How a minibinder meets an N-acetyltransferase, one swap at a time

The target is an N-acetyltransferase from Macrococcus, and the sequence shown may be only one domain of it.

Target sequence: MNIRKATINDIESIKLIYNQGIEDRIATLETDVKDNEYIKNWLFRRPEKYTTIVLHDAEEILGFATINPYSSRCAYSDVGEVSIYIDREYRGKGFGTIILLELVKIAKNNKFHKLVLFALEKNKAGNKLYEKIGFKHVGVFKEQGKIEGEYVDIVIKELLLD
Starting binder sequence: QSLIMKLYLLFSENKSKLSPKQEKAMLRGMQKVFNFDDDDVDELSEEMLEFFAKHGYDFSPKDPEEAIKRFLEQLRNFFSQ

Predicted starting complex, target first:
């Protein structure tokens, strides 16, 4: 296995993995599956500092992680938002930790001051992973998300980069 | 820095000193060590967990912090040669 920058050729695999996360209600607040054009606009039409990486074994993509813009506010321009998605068959096997460690390294190299993330409280594996890396608990937005007509709590975590 | 981050950065900063085979092996080692807390428990059936509890076994994951410390020390020694 190895890690590299994502390319346009990865869009189909990234889409499939992202839509697994939507269907499984674990890694995203999205409720509707996405197409290739959504993935392209999200990950490949933004400044280079917002980097996407893939974890792969030969030609198989096992997962991806990305640094998103946190806010359009100029004062927040050094804050990135982390998203991480692992293929259903490879979850709970330590691959998420590996790819997130590389993403944090890239964020440091790209001069981000801080990373943030928003997670579903019920995503216990993801929340454990973030804490292992060194993300600190900030708080919980009670009932901020709405999924399938039910309100869900949103956990907030942060990592200051030195 | 977290202990996990120290280990990964040591590997990442020195991976040019590794063959492709060595790099792959070290990534696999880190993947197993980083995953120690969760996967062994998640993969056990309810039946096996009940068996362990019934016979007085306290099935717990190995100490992941100690495992990470040992791996970090091994890498430090390897890269210092």
């Amino acid at each position: 296995m190895n890690i590299r920058k994502a390319t346009i050729n990865d869009i189909e695999s990234i889409k499939l993995i992202y839509n697994q996360g939507i269907e499984d209600r674990i890694a995203t607040l999205e409720t509707d599956v996405k197409d290739n054009e959504y993935i392209k606009n999200w990950l490949f039409r933004r400044p280079e500092k917002y980097t996407t990486i893939v974890l792969h074994d030969a030609e198989e993509i096992l997962g991806f992680a990305t640094i998103n813009p946190y806010s359009s506010r100029c004062a927040y321009s050094d804050v990135g938002e982390v998203s991480i998605y692992i293929d259903r068959e490879y979850r709970g096997k330590g691959f998420g930790t590996i790819i997130l460690l590389e993403l944090v390294k890239i964020a440091k190299n790209n001069k981000f001051h801080k990373l943030v993330l928003f997670a579903l409280e019920k995503n216990k594996a993801g929340n454990k992973l973030y804490e292992k890396i060194g993300f600190k608990h900030v708080g919980v937005f009670k009932e901020q998300g709405k999924i399938e007509g039910e309100y869900v709590d949103i956990v907030i975590k942060e990592l200051l980069l030195d | 820095q977290s202990l996990i981050m120290k280990l990964y950065l040591l590997f990442s900063e020195n991976k040019s000193k590794l063959s492709p085979k060595q790099e792959k092996a070290m990534l696999r080692g880190m993947q197993k060590v980083f995953n120690f807390d969760d996967d062994d428990v998640d993969e056990l059936s309810e039946e096996m967990l009940e068996f362990f509890a019934k016979h007085g076994y306290d099935f717990s994951p190995k100490d992941p912090e100690e495992a990470i410390k040992r791996f970090l020390e091994q890498l430090r020694n390897f890269f210092s040669q």

Every structure and binding outcome described here is a computed estimate, and only experiments could confirm it.

The first round makes Q31I + D40N + Y57F. After these swaps, the binder is predicted to bind far more tightly, so this version becomes the template. The starting design has no clearly predicted placement on the target, so there are no earlier contacts to compare. In the new model, I31, on the binder's helix 2, rests against the target's G94, F95 and I98. N40, in a loop, only grazes the target's G92 and K93, and F57, in another loop, has no lasting contact. Greasy isoleucine probably suits F95 and I98 better than polar glutamine does, but the three swaps arrive together and can't be credited separately.

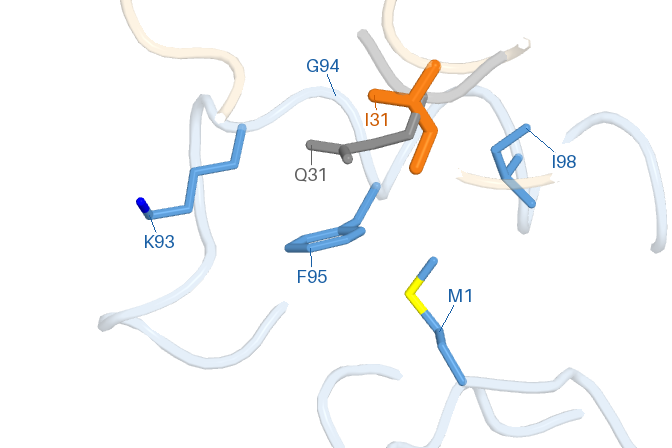
Q31I, with the old side chain in gray, the new one in orange and the target's M1, K93, G94, F95 and I98 in blue. The close-ups each come from a single predicted structure, whose polar contacts are dashed; some don't hold up in repeat predictions, and the text doesn't count them.

The second round makes F34L + N35M, at the end of helix 2 and the start of the next loop. Computationally, this binder bound comparably to the template, which stays in place. In the template, F34 packs against the target's T97, I98 and L101, and its backbone hydrogen-bonds to K132. L34 keeps only the backbone bond. N35 gives up its own hydrogen bond to K132, while M35 packs on G94. Elsewhere, the binder's M5 now reaches the target's K105. The new packing may roughly offset what is lost.

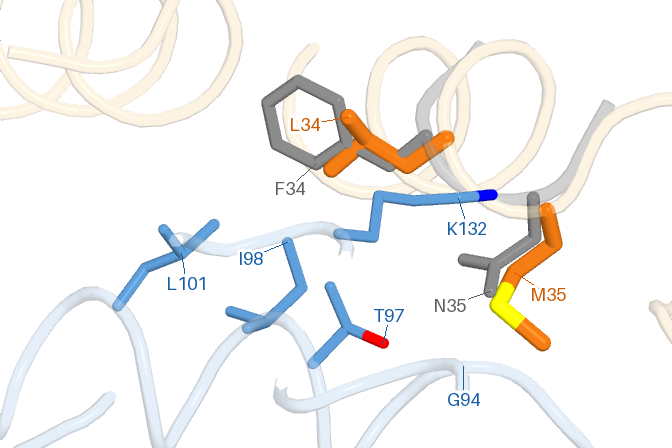
F34L + N35M beside the target's G94, T97, I98, L101 and K132.

The third round makes K15Y + F34Y + N35D. The predicted variant engaged the target far less strongly than the template did, and it is dropped. In the template, K15 on helix 1 lightly touches the target's N2 and I3, F34 packs on T97, I98 and L101, and N35 bonds to K132. With the swaps, the model finds no convincing placement, so no new contacts can be read. Tyrosine's polar hydroxyl may sit poorly where F34 meets greasy residues, though the three swaps can't be separated.

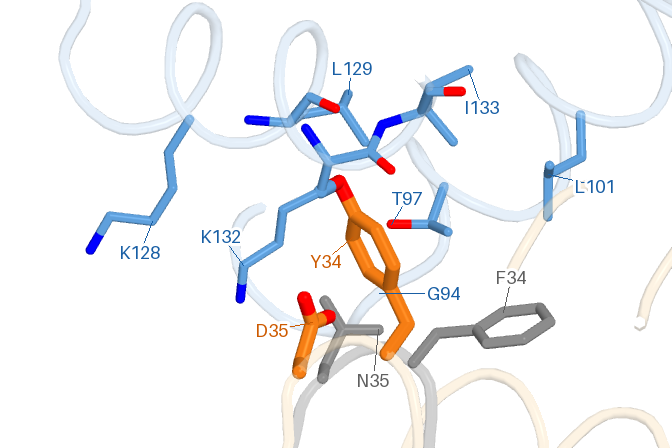
F34Y + N35D near the target's G94, T97, L101, K128, L129, K132 and I133.

The fourth round makes Q1M + N40D + F52L. After these swaps, the binder is predicted to bind more loosely, and the template stands. Q1, at the start of the binder, hydrogen-bonds to the target's K108, whereas the binder's new M1 holds no lasting contact. Methionine is a poor hydrogen-bonding partner, which may contribute. D40 grazes the target's G92 and K93 just as N40 did, and position 52, on helix 3, has no steady contact before or after. The binder's S2 gains a hydrogen bond to the backbone of the target's I133.

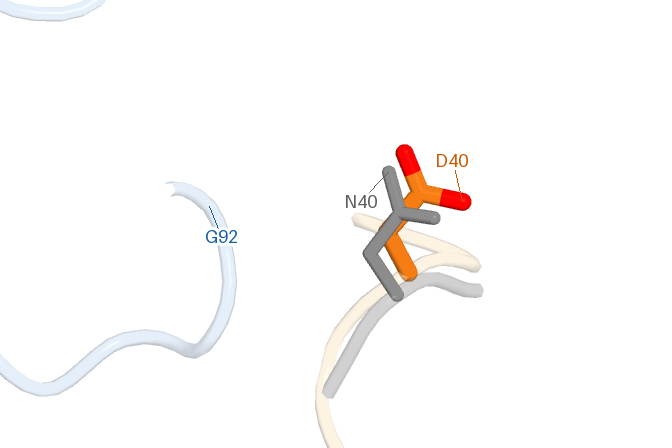
N40D beside the target's G92.

The fifth round makes M5L + F57Y. Computationally, this binder bound far less favorably than the template, which is kept. M5, on helix 1, packs on the target's L101 and V104 in the template, while F57 has no steady contact. The variant has no reliable predicted placement. Leucine is greasy too, so the contacts don't explain so large a drop, and the two swaps can't be told apart.

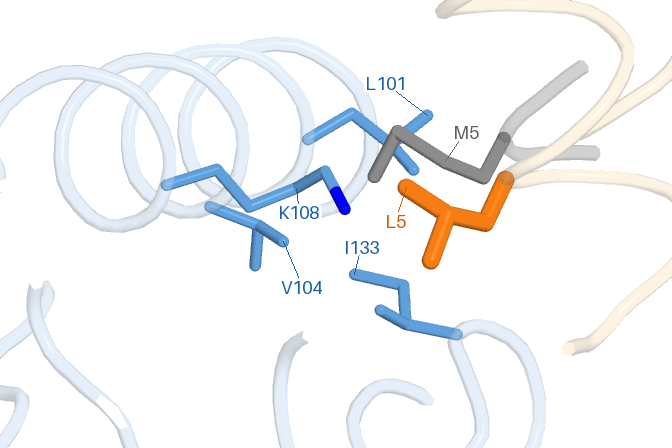
M5L near the target's L101, V104, K108 and I133.

The sixth round makes D38N + N40Y + D42E, all in the loop after helix 2. The predicted variant engaged the target less strongly than the template did, so nothing carries forward. D42 forms a salt bridge with the target's K93. E42 has the same charge but a longer side chain, and it makes no steady contact, so length may matter here. N38 still only brushes the target, and Y40 loses N40's light touch. Elsewhere, the binder's R28 leaves the target's M1 and N35 loses its bond to K132, while S2 bonds to the backbone of I133 and I31 packs on M1.

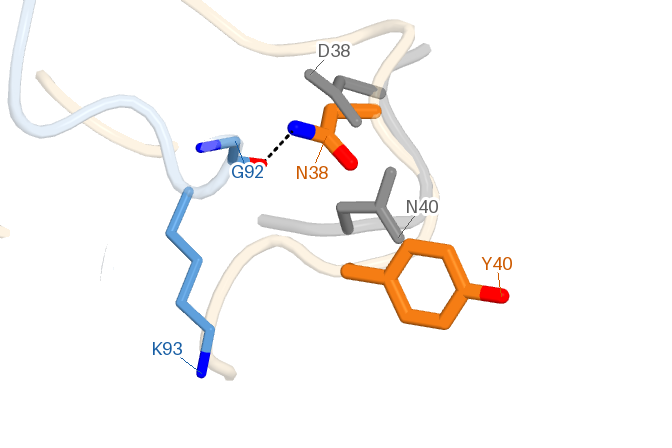
D38N + N40Y around the target's G92 and K93.

The seventh round makes L9K + L27I + D42N. After these swaps, the binder is predicted to bind much more loosely, and the template remains. In the template, L9 on helix 1 packs on the target's K105, L27 on helix 2 packs on M1, and D42 pairs with K93. The variant has no dependable modelled placement. Lysine at position 9 would bring a positive charge towards the positively charged K105, a plausible source of trouble, though the other swaps may share the blame.

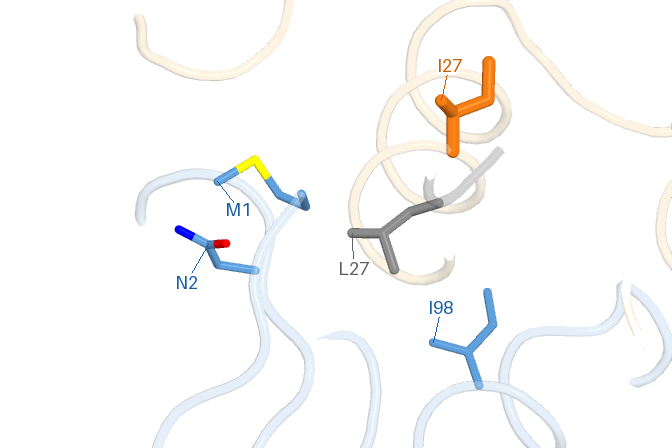
L27I beside the target's M1, N2 and I98.

The eighth round makes I31M + V41D. Computationally, this binder bound unfavorably compared with the template, which stays. M31 keeps I31's contacts with the target's G94, F95 and I98 and adds M1, and S2 gains a bond to the backbone of I133. V41, in the loop, packs on K93, but D41 makes no steady contact. Losing that packing may cost more than the additions return, although the swaps weren't separated.

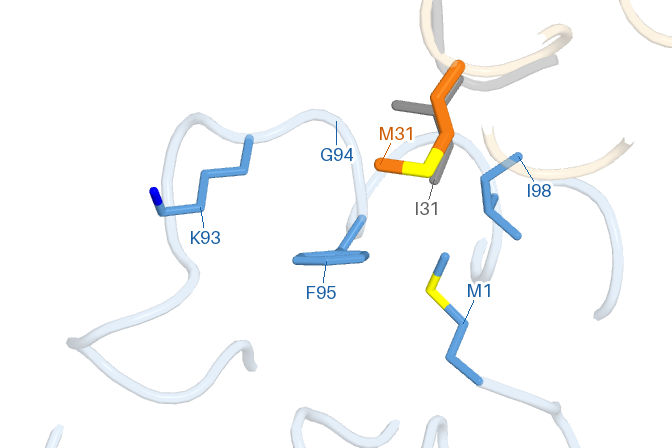
I31M among the target's M1, K93, G94, F95 and I98.

The ninth round makes L7A + I31N + N40D. The predicted variant engaged the target less strongly than the template did, and the template holds. N31 hydrogen-bonds to the backbone of the target's K93 and still packs on G94 and I98, but it loses F95. Polar asparagine is probably a poorer partner for that greasy ring than isoleucine is. Position 7, on helix 1, has no steady contact either way, and position 40 grazes G92 and K93 as before. S2 gains its bond to the backbone of I133, while R28 leaves M1.

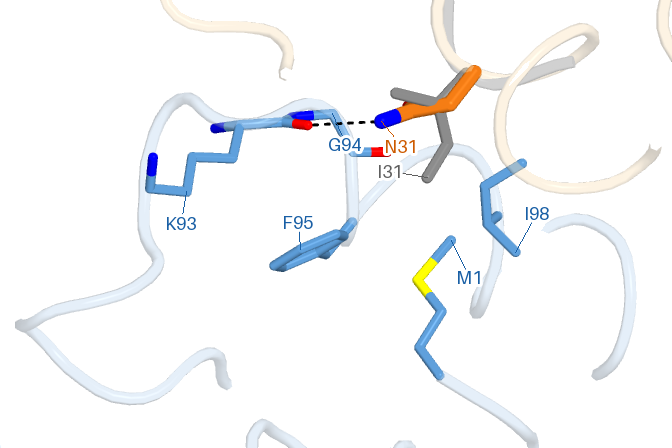
I31N among the target's M1, K93, G94, F95 and I98.

The tenth round makes Y8N + S12W + N40Q. After these swaps, the binder is predicted to bind far more loosely, so the template is unchanged. Y8, on helix 1, packs on the target's I98, L101 and E102 and also hydrogen-bonds to E102. S12, on the same helix, hydrogen-bonds to K105, and N40 grazes G92 and K93. The variant has no trustworthy placement. Asparagine lacks tyrosine's broad ring, which may be part of the reason, but bulky W12 arrives at the same time.

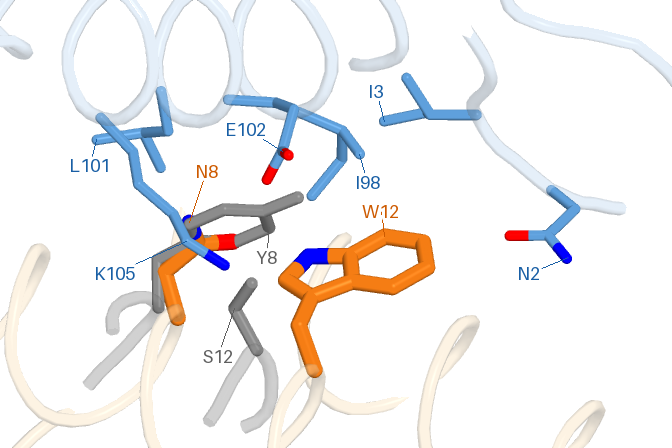
Y8N + S12W near the target's N2, I3, I98, L101, E102 and K105.

The eleventh round makes Q1Y + S2V + N35W. Computationally, this binder bound less favorably than the template, which is retained. Y1 trades the hydrogen bond to the target's K108 for packing on I133, G134 and L159. V2 loses the slight touch S2 had on I133. W35 swaps the bond to K132 for one to T97 and packs on K128, L129 and K132, while the binder's K15 gains a bond to N2. The contacts look richer, so they don't explain the weaker prediction.

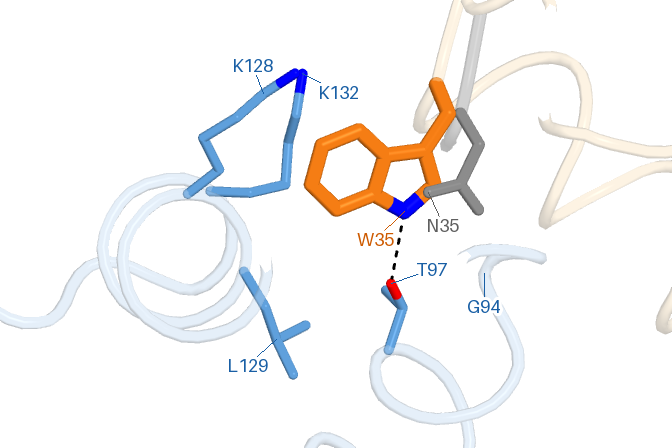
N35W beside the target's G94, T97, K128, L129 and K132.

The twelfth round makes L9A + I31V + D42F. The predicted variant engaged the target far less strongly than the template did, and it is set aside. A9 loses the packing on the target's K105, plausibly because alanine is so small. V31 keeps G94 and I98 but not F95, and F42 packs on F95 in place of the salt bridge with K93. The binder's Q1, M5 and R28 also lose contacts with K108, V104 and M1, while S2 bonds to the backbone of I133. The blame can't be divided among the swaps.

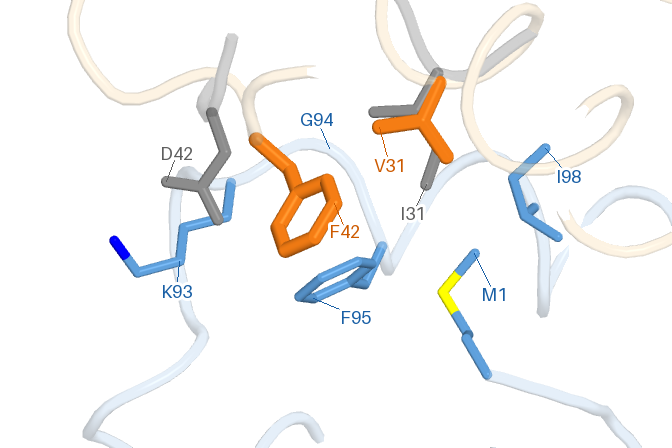
I31V + D42F among the target's M1, K93, G94, F95 and I98.

The thirteenth round makes Y8I + R28K + V41Q. After these swaps, the binder is predicted to bind much more loosely, and the template stays. In the template, Y8 packs on the target's I98, L101 and E102 and bonds to E102, R28 packs on M1, and V41 packs on K93. The variant has no well-defined placement. Isoleucine's side chain can't hydrogen-bond to E102, which may contribute alongside the other two changes.

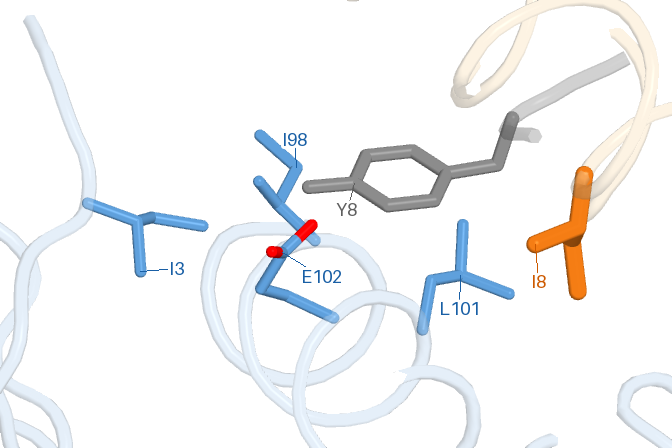
Y8I near the target's I3, I98, L101 and E102.

The fourteenth round makes K24H + L27M, both on helix 2. Computationally, this binder bound about as well as the template, which is kept. K24 forms a salt bridge with the target's D57; H24 instead packs on M1 and hydrogen-bonds to its backbone. L27 packs on M1, and M27 extends that to I3 and I98. The wider packing may make up for the lost salt bridge.

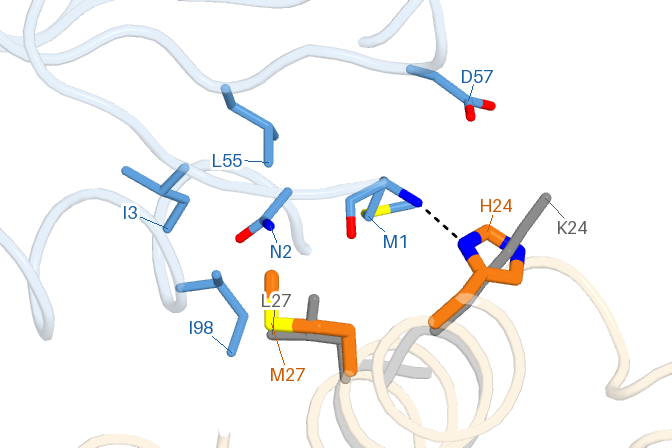
K24H + L27M around the target's M1, N2, I3, L55, D57 and I98.

The fifteenth round makes E23Q + F36M. The predicted variant engaged the target more strongly than the template did, and it becomes the new template. On helix 2, Q23 keeps the hydrogen bond to the target's N2 that E23 made. Position 36, in the loop, has no steady contact before or after. The contacts therefore don't explain the gain, and neither swap can claim it alone.

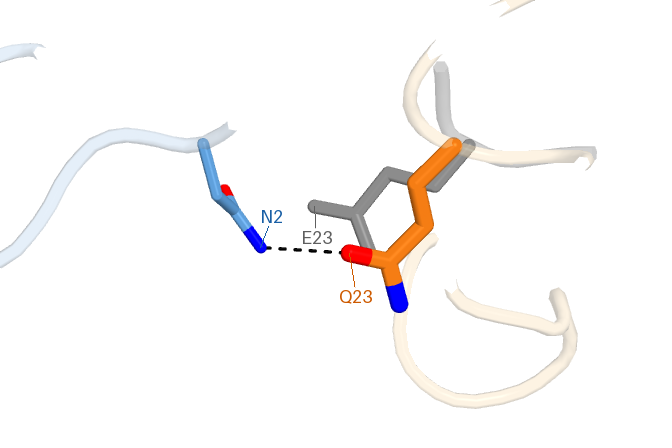
E23Q beside the target's N2.

That last version is the best design overall, predicted to bind far more tightly than the start. It carries Q31I, D40N, Y57F, E23Q and F36M.

Best binder sequence: QSLIMKLYLLFSENKSKLSPKQQKAMLRGMIKVFNMDDDNVDELSEEMLEFFAKHGFDFSPKDPEEAIKRFLEQLRNFFSQ

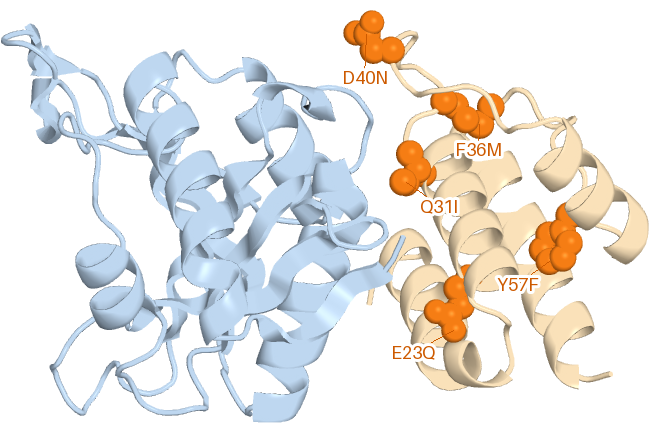
The whole complex, with the target in pale blue, the binder in pale orange and the side chains that differ from the start as orange spheres.

What does this target want from a binder? The predictions favor two helices that present greasy side chains, with polar and charged ones among and around them. On helix 1, they favor M5 against the target's L101 and V104, L9 against K105, and Y8, which offers E102 both a ring and a hydrogen bond. Both replacements tried at position 8, and both at position 9, came in designs that fell far behind, though always with other swaps. On helix 2, I31 suits G94, F95 and I98; methionine, asparagine and valine there all came in weaker combinations. F34 packs well on T97, I98 and L101, yet leucine there, paired with N35M, came out level, so phenylalanine isn't strictly required. Positions 24 and 27 also tolerated one joint change.

Around the edge, the predictions favor an aspartate at position 42 to pair with the target's K93, since glutamate, asparagine and phenylalanine all appeared in weaker designs. They also favor side chains that can hydrogen-bond at positions 1, 12 and 23, facing K108, K105 and N2. The things to avoid, with the doubt that combined swaps leave, are a positive charge or a very small side chain at position 9, and the loss of Y8's ring or its hydrogen bond. A longer list of contacts is no guarantee either: the combination with N35W gained several and still came out weaker in the predictions.